Target, a DUF6883 domain-containing protein from Pseudomonadota: MATMPNADFAVVEDGKLLAYILDPSHKDGWPKGLFLAAQGFNVLDVESVRDALLVHGRTNQVSETVQTAFGVKYRVDGPMRAPAGDVQVRTVWQIDTGQTAPRFVTMVPLPRRL
Starting binder, a 64-residue minibinder: DEEEDEEFDEEEKEFMKIMKKGGKQYQEIYKEMKKNPGDEELMKKLKEFLKEQKEFLDEYYGKE

Co-folded model of the target and the binder:
């Protein structure tokens, strides 16, 4: 599997950070923000989190590509660099039909391999 | 948008189940920190909580 197309142009929108992943009151986002904080991220340093997600998306291989009615989703599995050490993470990105830059959709930690 | 995503994969579903065990305390600490910005005792409480959460999460996630 290759890295996702146009990875160098990927973006993580402010809304995905401030109103979802890093918002402790978001119904689906708060566990992800807690996980990141537990890995040593300062969740008030939004740019450090953005950079870690972008690096993850640019440096790991696509594990799955999903065609949708509105574009192509890329699942990217691999280590993310965190202050407390590397952790296995899936980031999900989408290139909308007619666009070229992947936009961040979500992330989830991956379980330890046994 | 993301909160209504019915495309959650099995890894995300499992992660959410595991996090329910500890999430209430995180949200309560956050709520108190908004009321008392810069409170040193709340910062210490958060730091201790996060250390415990990392130890807990290392059973399921974390470094290889």
């Amino acid at each position: 599997m290759a890295t996702m197309p146009n990875a160098d142009f990927a973006v993580v929108e402010d809304g995905k950070l401030l109103a979802y992943i890093l918002d402790p009151s978001h119904k689906d986002g708060w566990p992800k923000g807690l996980f990141l904080a537990a890995q040593g991220f300062n969740v008030l340093d939004v740019e450090s989190v953005r950079d870690a997600l972008l690096v993850h998306g640019r440096t790991n291989q696509v594990s799955e590509t999903v065609q949708t009615a509105f574009g192509v989703k890329y699942r990217v599995d691999g280590p993310m660099r965190a202050p407390a050490g590397d952790v296995q993470v899936r980031t999900v990105w989408q290139i909308d039909t007619g666009q070229t830059a992947p936009r961040f959709v979500t992330m989830v930690p991956l379980p330890r391999r046994l | 948008d993301e909160e209504e995503d019915e495309e959650f994969d099995e890894e995300e579903k499992e992660f959410m189940k595991i996090m329910k065990k500890g999430g209430k305390q995180y949200q309560e600490i956050y709520k108190e920190m908004k009321k008392n910005p810069g409170d040193e005792e709340l910062m210490k409480k958060l730091k201790e909580f996060l250390k415990e959460q990392k130890e807990f999460l290392d059973e399921y996630y974390g470094k290889e």

The binder had three helices and a short C-terminal loop. Its site on the target combined a helical surface containing Trp30, Pro31, Lys32, Leu34, Phe35, Ala37 and Ala38, strand residues including Asp86, Val87, Arg90 and Val108, and loop residues including Pro24, Asp28, Leu110, Pro111 and Arg112. The site was thus largely nonpolar, with charged residues of both signs among the greasy ones. Every structure and every outcome below was computed by a model; none was measured in a laboratory. Each trial was compared with the parent sequence, meaning the best design up to that point.

Trial 1 was G62P/E64H, two replacements in the binder's C-terminal loop. Gly62 had only grazed the target's Asp86, Val87 and Arg112, while Glu64 had rested against Gln88. The double variant outperformed the parent sequence in silico and became the new parent. Pro62 now lay against Arg112, and His64 formed a backbone-to-backbone hydrogen bond with Asp86. Phe8, in helix 1, lost its contact with Asp28. Removing the negative charge of Glu64 close to Asp86 may have helped, but the two replacements were not separated.

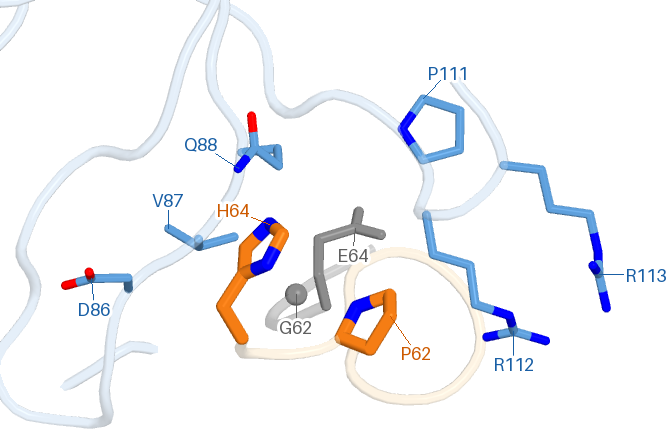
Close-up of G62P and E64H in the binder, with the old side chains in gray, the new ones in orange, and target residues Asp86, Val87, Gln88, Pro111, Arg112 and Arg113 in blue. Each close-up shows one of several predicted models, with close polar atoms joined by dashes; some don't hold up in repeat predictions, and the text doesn't count them.

Trial 2 was F15V, in helix 1. Phe15 had one of the widest contact sets in the binder, touching the target's Pro31, Lys32, Phe35, Val108 and Pro109. The variant ranked far worse in silico, so the parent sequence stayed. The model gave no reliable placement for Val15 at the interface. A likely reason is size: valine is much smaller than phenylalanine and has no aromatic ring to cover so broad a nonpolar patch.

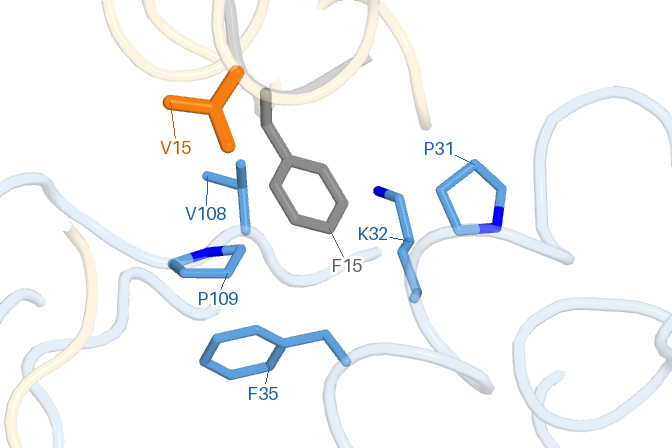
Close-up of F15V laid onto the earlier design's pose, with target residues Pro31, Lys32, Phe35, Val108 and Pro109.

Trial 3 was E11D, also in helix 1, a replacement that kept the negative charge and shortened the side chain. Glu11 had lain against the target's Leu110 and Pro111. The variant was expected to be a stronger binder than the parent sequence, and it took over as parent. Asp11 kept the contact with Leu110, gave up Pro111 and formed a salt bridge with Arg90, while His64 gained a side-chain contact with Asp86. The new pairing of opposite charges probably contributed to the gain.

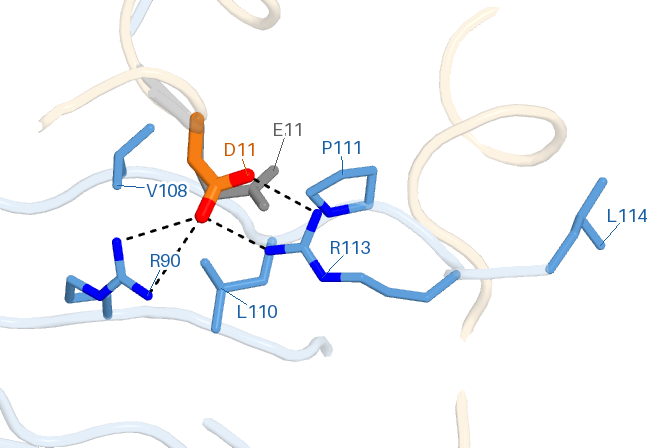
Close-up of E11D, with target residues Arg90, Val108, Leu110, Pro111, Arg113 and Leu114.

Trial 4 was Q53M/L57F, both in helix 3. Gln53 had rested against the target's Leu34, and Leu57 had made only light contact with Phe35 and Ala38. This pair underperformed the parent sequence by a large margin in silico and was dropped. Met53 still touched Leu34, and Phe57 made firmer contact with Leu34, Phe35 and Ala38. Elsewhere, Met19 and Tyr61 lost Phe35, and Lys54 lost Ala38. The added contacts at position 57 did not translate into a better prediction, and this trial alone could not say which replacement was responsible.

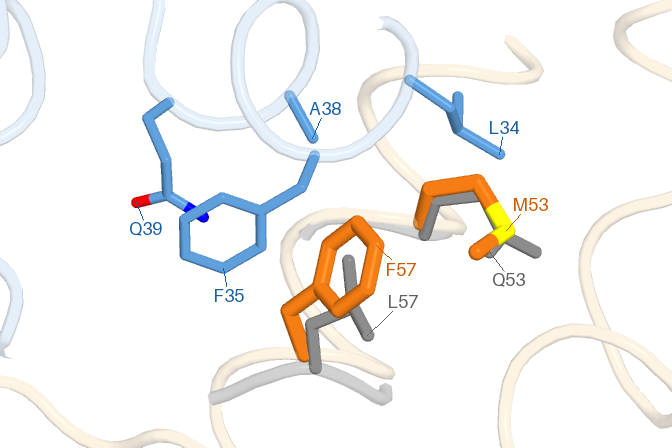
Close-up of Q53M and L57F, with target residues Leu34, Phe35, Ala38 and Gln39.

Trial 5 was L57F by itself, in the same parent sequence. The starting point was again a leucine lightly touching Phe35 and Ala38. The single variant also ranked far worse, so L57F was enough to cause a large predicted loss without Q53M; the parent stayed. Phe57 again reached Leu34, Phe35 and Ala38, but Met19 lost Phe35, Gln27 lost Trp30 and His64 lost Asp86. Phenylalanine is bulkier than leucine, and accommodating it may have disturbed those neighboring contacts.

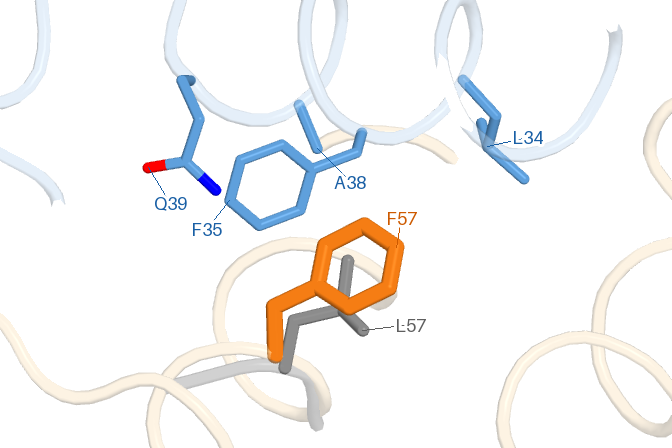
Close-up of L57F, with target residues Leu34, Phe35, Ala38 and Gln39.

Trial 6 was M19W/Q27W, one replacement in helix 1 and one in helix 2. Met19 had touched the target's Pro31, Leu34 and Phe35. Gln27 had rested against Trp30, with its side chain hydrogen-bonded to the backbone of Pro24. The double variant was expected to be a far weaker binder, and the parent sequence was kept. Neither tryptophan could be placed with any confidence. Tryptophan is much larger than methionine or glutamine, so crowding is a plausible cause, though the trial does not show at which position.

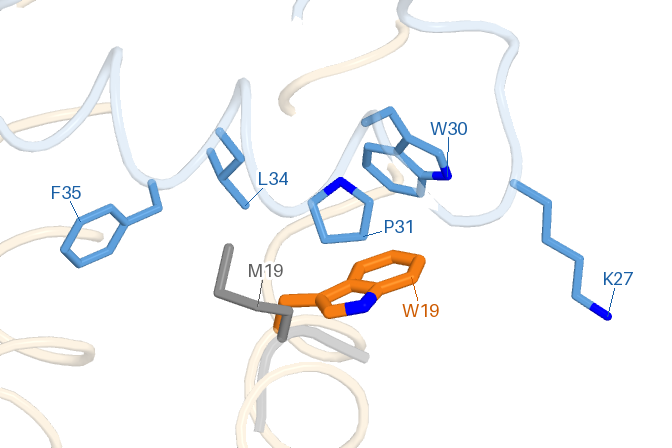
Close-up of M19W, with target residues Lys27, Trp30, Pro31, Leu34 and Phe35.

Trial 7 was Q27P/K54Y. Gln27, in helix 2, made the contacts just described, and Lys54, in helix 3, lay against the target's Ala38 and Ala84. The pair ranked better than the parent sequence in silico and was carried forward. Pro27 kept Trp30 but lost the hydrogen bond to the backbone of Pro24; Tyr54 kept Ala84 but lost Ala38. Tyr26 gained Trp30, while Lys63 lost Ala84. Less polar side chains facing Trp30 and Ala84 may suit this surface better, but the credit cannot be divided between the two.

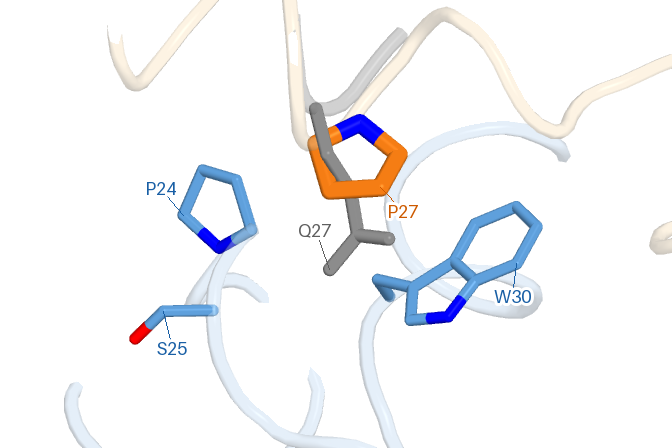
Close-up of Q27P, with target residues Pro24, Ser25 and Trp30.

Trial 8 was K24R/Y26N. Lys24, in the loop before helix 2, had just brushed the target's Trp30. Tyr26, in helix 2, had covered Pro24, Trp30, Gly33 and Leu34. The variant ranked far worse, and the parent sequence stayed. Arg24 still made only glancing contact, with Trp30 and Leu34, while Asn26 made no lasting contact with the target. The probable cause is the loss of a large aromatic side chain from a nonpolar patch, although K24R was present too.

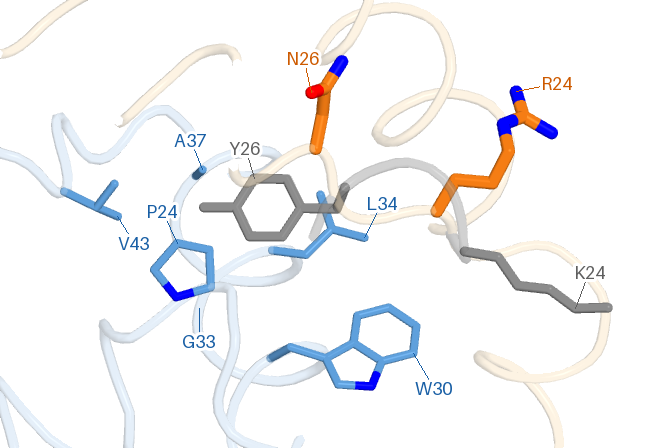
Close-up of K24R and Y26N, with target residues Pro24, Trp30, Gly33, Leu34, Ala37 and Val43.

Trial 9 was E4H/K20R, both in helix 1. Glu4 had no lasting contact with the target, and Lys20 lay against Trp30. The outcome was level with the parent sequence, which was therefore retained. His4 remained without a lasting contact. Arg20 kept Trp30 and added a salt bridge with Asp28, while Met19 lost Phe35. The gain and the loss may have roughly cancelled out.

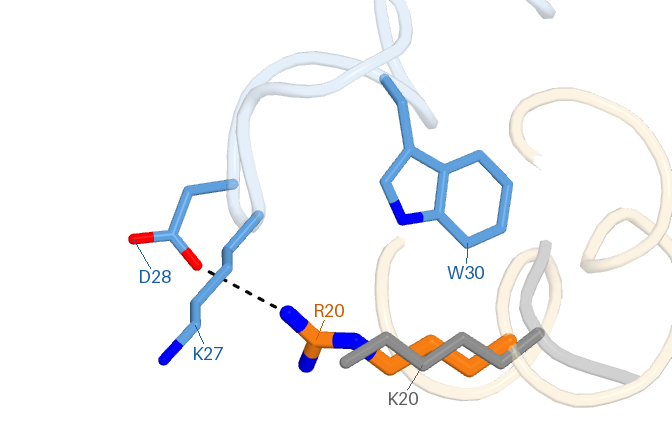
Close-up of K20R, with target residues Lys27, Asp28 and Trp30.

Trial 10 was K63T/H64Q, in the C-terminal loop. Lys63 had hydrogen-bonded to the target's Gln39 and touched Gly85 and Val87; His64 held its backbone-to-backbone hydrogen bond with Asp86. The prediction was essentially unchanged, and the parent sequence stayed. Thr63 kept only Gly85, but Gln64 preserved the bond to Asp86. Since that bond runs between backbones, it need not depend on a histidine side chain.

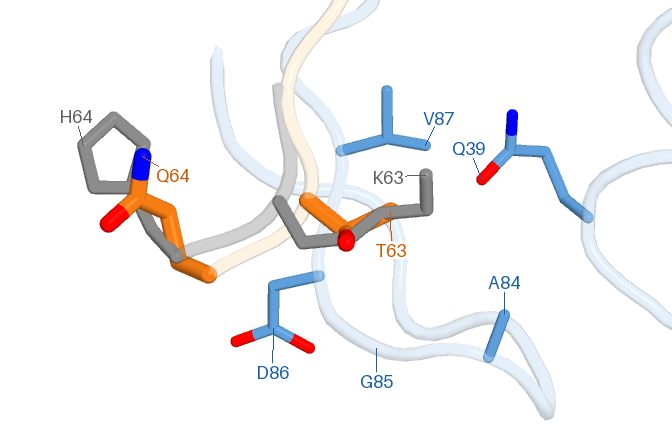
Close-up of K63T and H64Q, with target residues Gln39, Ala84, Gly85, Asp86 and Val87.

Trial 11 was L57F again, now in a parent sequence carrying Pro27 and Tyr54. Here Leu57 had a settled contact with the target's Phe35. The variant once more underperformed by a large margin in silico and was not kept. Phe57 touched Leu34, Phe35 and Ala38, and Lys63 gained Ala84. No target contact was lost, so the contacts do not explain the drop; the extra bulk of phenylalanine remains a possible cause.

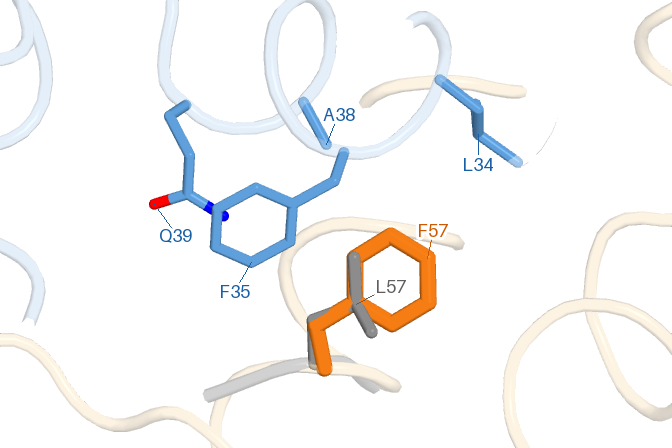
Close-up of L57F in the later parent sequence, with target residues Leu34, Phe35, Ala38 and Gln39.

Trial 12 was Y30V/F49Y. Tyr30, in helix 2, had rested against the target's Pro24, and Phe49, in helix 3, against Leu34. The pair was expected to be a weaker binder than the parent sequence, which stayed in place. Val30 still met Pro24 and Tyr49 still met Leu34, but Tyr26 lost both Pro24 and Trp30. Valine's smaller size at position 30 may have weakened the nonpolar cover there, though the effect of F49Y was not isolated.

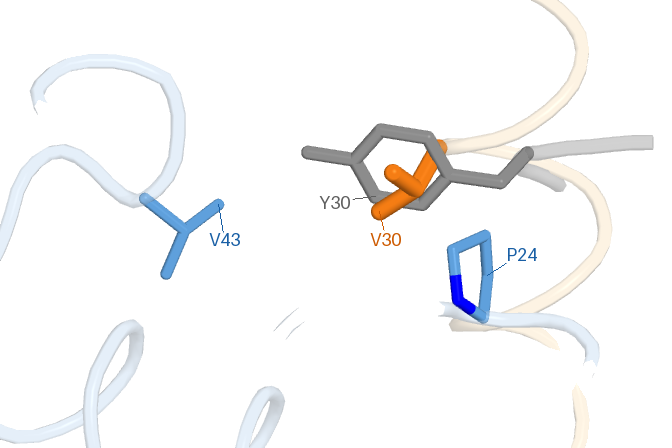
Close-up of Y30V, with target residues Pro24 and Val43.

Trial 13 was E4F/M19F, both in helix 1. Glu4 had no lasting contact, and Met19 touched the target's Pro31, Leu34 and Phe35. The double variant ranked far worse, and the parent sequence was kept. Phe4 only skimmed Val105, while Phe19 met the same three residues as methionine had. Met16 gained Lys32, and Lys20 gained a salt bridge with Asp28 and a side-chain hydrogen bond to the backbone of Lys27. These contacts give no explanation for the loss.

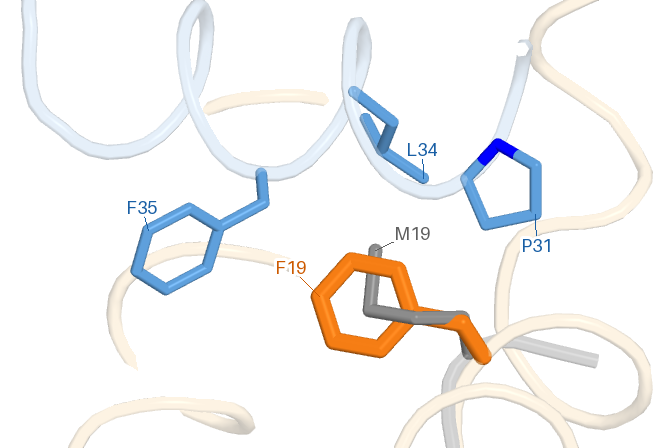
Close-up of M19F, with target residues Pro31, Leu34 and Phe35.

Trial 14 was M16V, in helix 1. Met16 had lain against the target's Asp28 and Pro31. The variant ranked worse than the parent sequence in silico, so it went no further. Val16 made no lasting contact with the target, and Tyr26 lost Pro24. The shorter valine side chain probably could not replace methionine's reach.

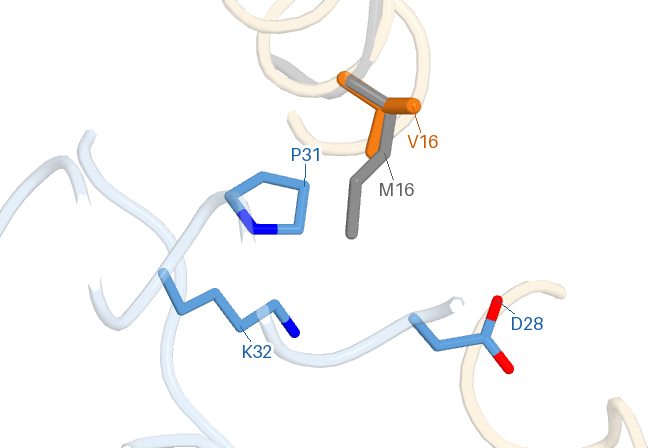
Close-up of M16V, with target residues Asp28, Pro31 and Lys32.

Trial 15 was E4Q/E12K, both in helix 1. Glu4 was still without a lasting contact; Glu12 formed a salt bridge with the target's Lys32 and touched Val108. The variant performed about as well as the parent sequence, which was retained. Gln4 brushed Tyr20, and Lys12 kept Val108 but lost the salt bridge, as expected when two positive charges face each other. That bridge may therefore contribute little to the prediction, unless E4Q made up for its loss.

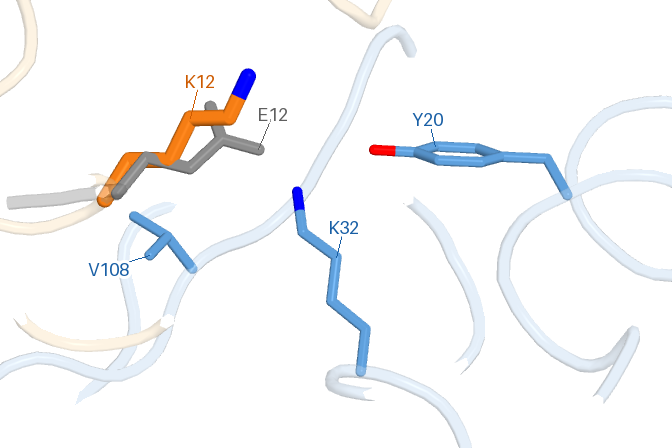
Close-up of E12K, with target residues Tyr20, Lys32 and Val108.

Trial 16 was Y26F/Y60R. Tyr26 had covered the target's Pro24, Trp30, Gly33 and Leu34, and Tyr60, near the end of helix 3, had a backbone-to-backbone hydrogen bond with Arg112. The pair was expected to be a weaker binder, and the parent sequence stood. Phe26 lost Pro24 and gained Ala37. Arg60 kept the backbone bond, touched Pro111 and added a side-chain hydrogen bond to the backbone of Arg112. Lys31 gained Pro24, but Leu57 lost Phe35. A second positive charge beside Arg112 may have been unfavorable, but the trial does not separate the two replacements.

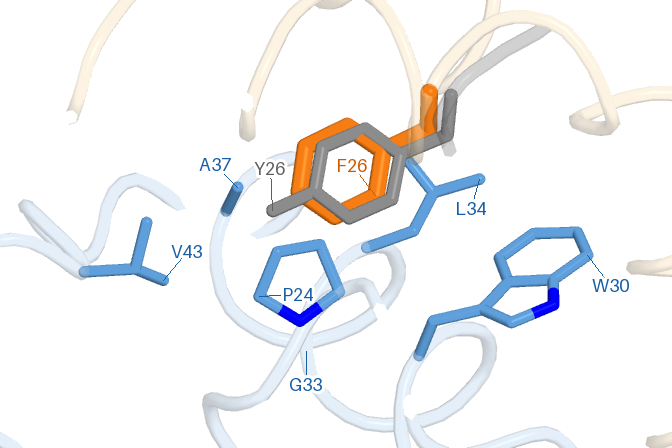
Close-up of Y26F, with target residues Pro24, Trp30, Gly33, Leu34, Ala37 and Val43.

The best design was therefore the parent sequence that came out of trial 7. It carried E11D, Q27P, K54Y, G62P and E64H, and it ranked far better in silico than the starting binder.

Best design: DEEEDEEFDEDEKEFMKIMKKGGKQYPEIYKEMKKNPGDEELMKKLKEFLKEQYEFLDEYYPKH

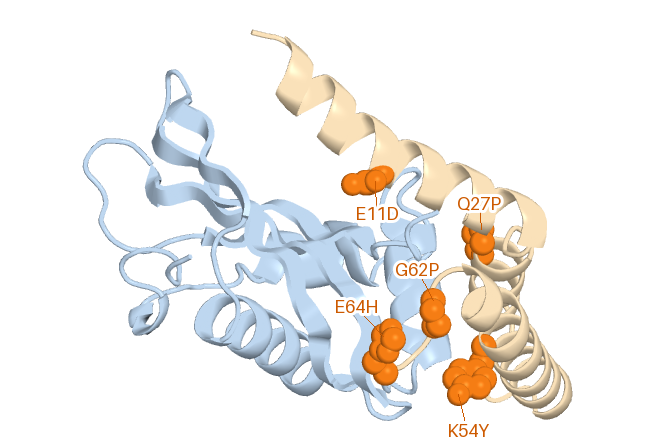
The whole final complex, with the target in pale blue, the binder in pale orange, and the side chains that differ from the start as orange spheres.

What does this target want from a binder? The predictions favor a nonpolar core of well-fitted side chains. The clearest evidence comes from single replacements: Phe15 over valine against Pro31, Phe35 and Val108; Met16 over valine beside Asp28 and Pro31; and Leu57 over phenylalanine near Phe35, in two different parent sequences. Methionine at position 19 was also favored over tryptophan and phenylalanine, but both came with a second replacement. Larger is not automatically better here, and neither is a longer list of contacts.

Around Pro24, Trp30 and Leu34, the predictions favor keeping Tyr26, and probably Tyr30 and Phe49, though all three were tested only in pairs. Proline at 27 and tyrosine at 54 were favored together, as were proline at 62 and histidine at 64; glutamine at 64 did about as well alongside K63T. Among charged positions, a short acid at 11, close to Arg90, has the best support. Positions 4, 12, 20 and 63 looked more tolerant in the paired changes that left the prediction level, although E4F accompanied a large loss. The things to avoid are shrinking Phe15 or Met16, adding bulk at Leu57 and, with less certainty, at Met19, and putting a small polar residue at Tyr26.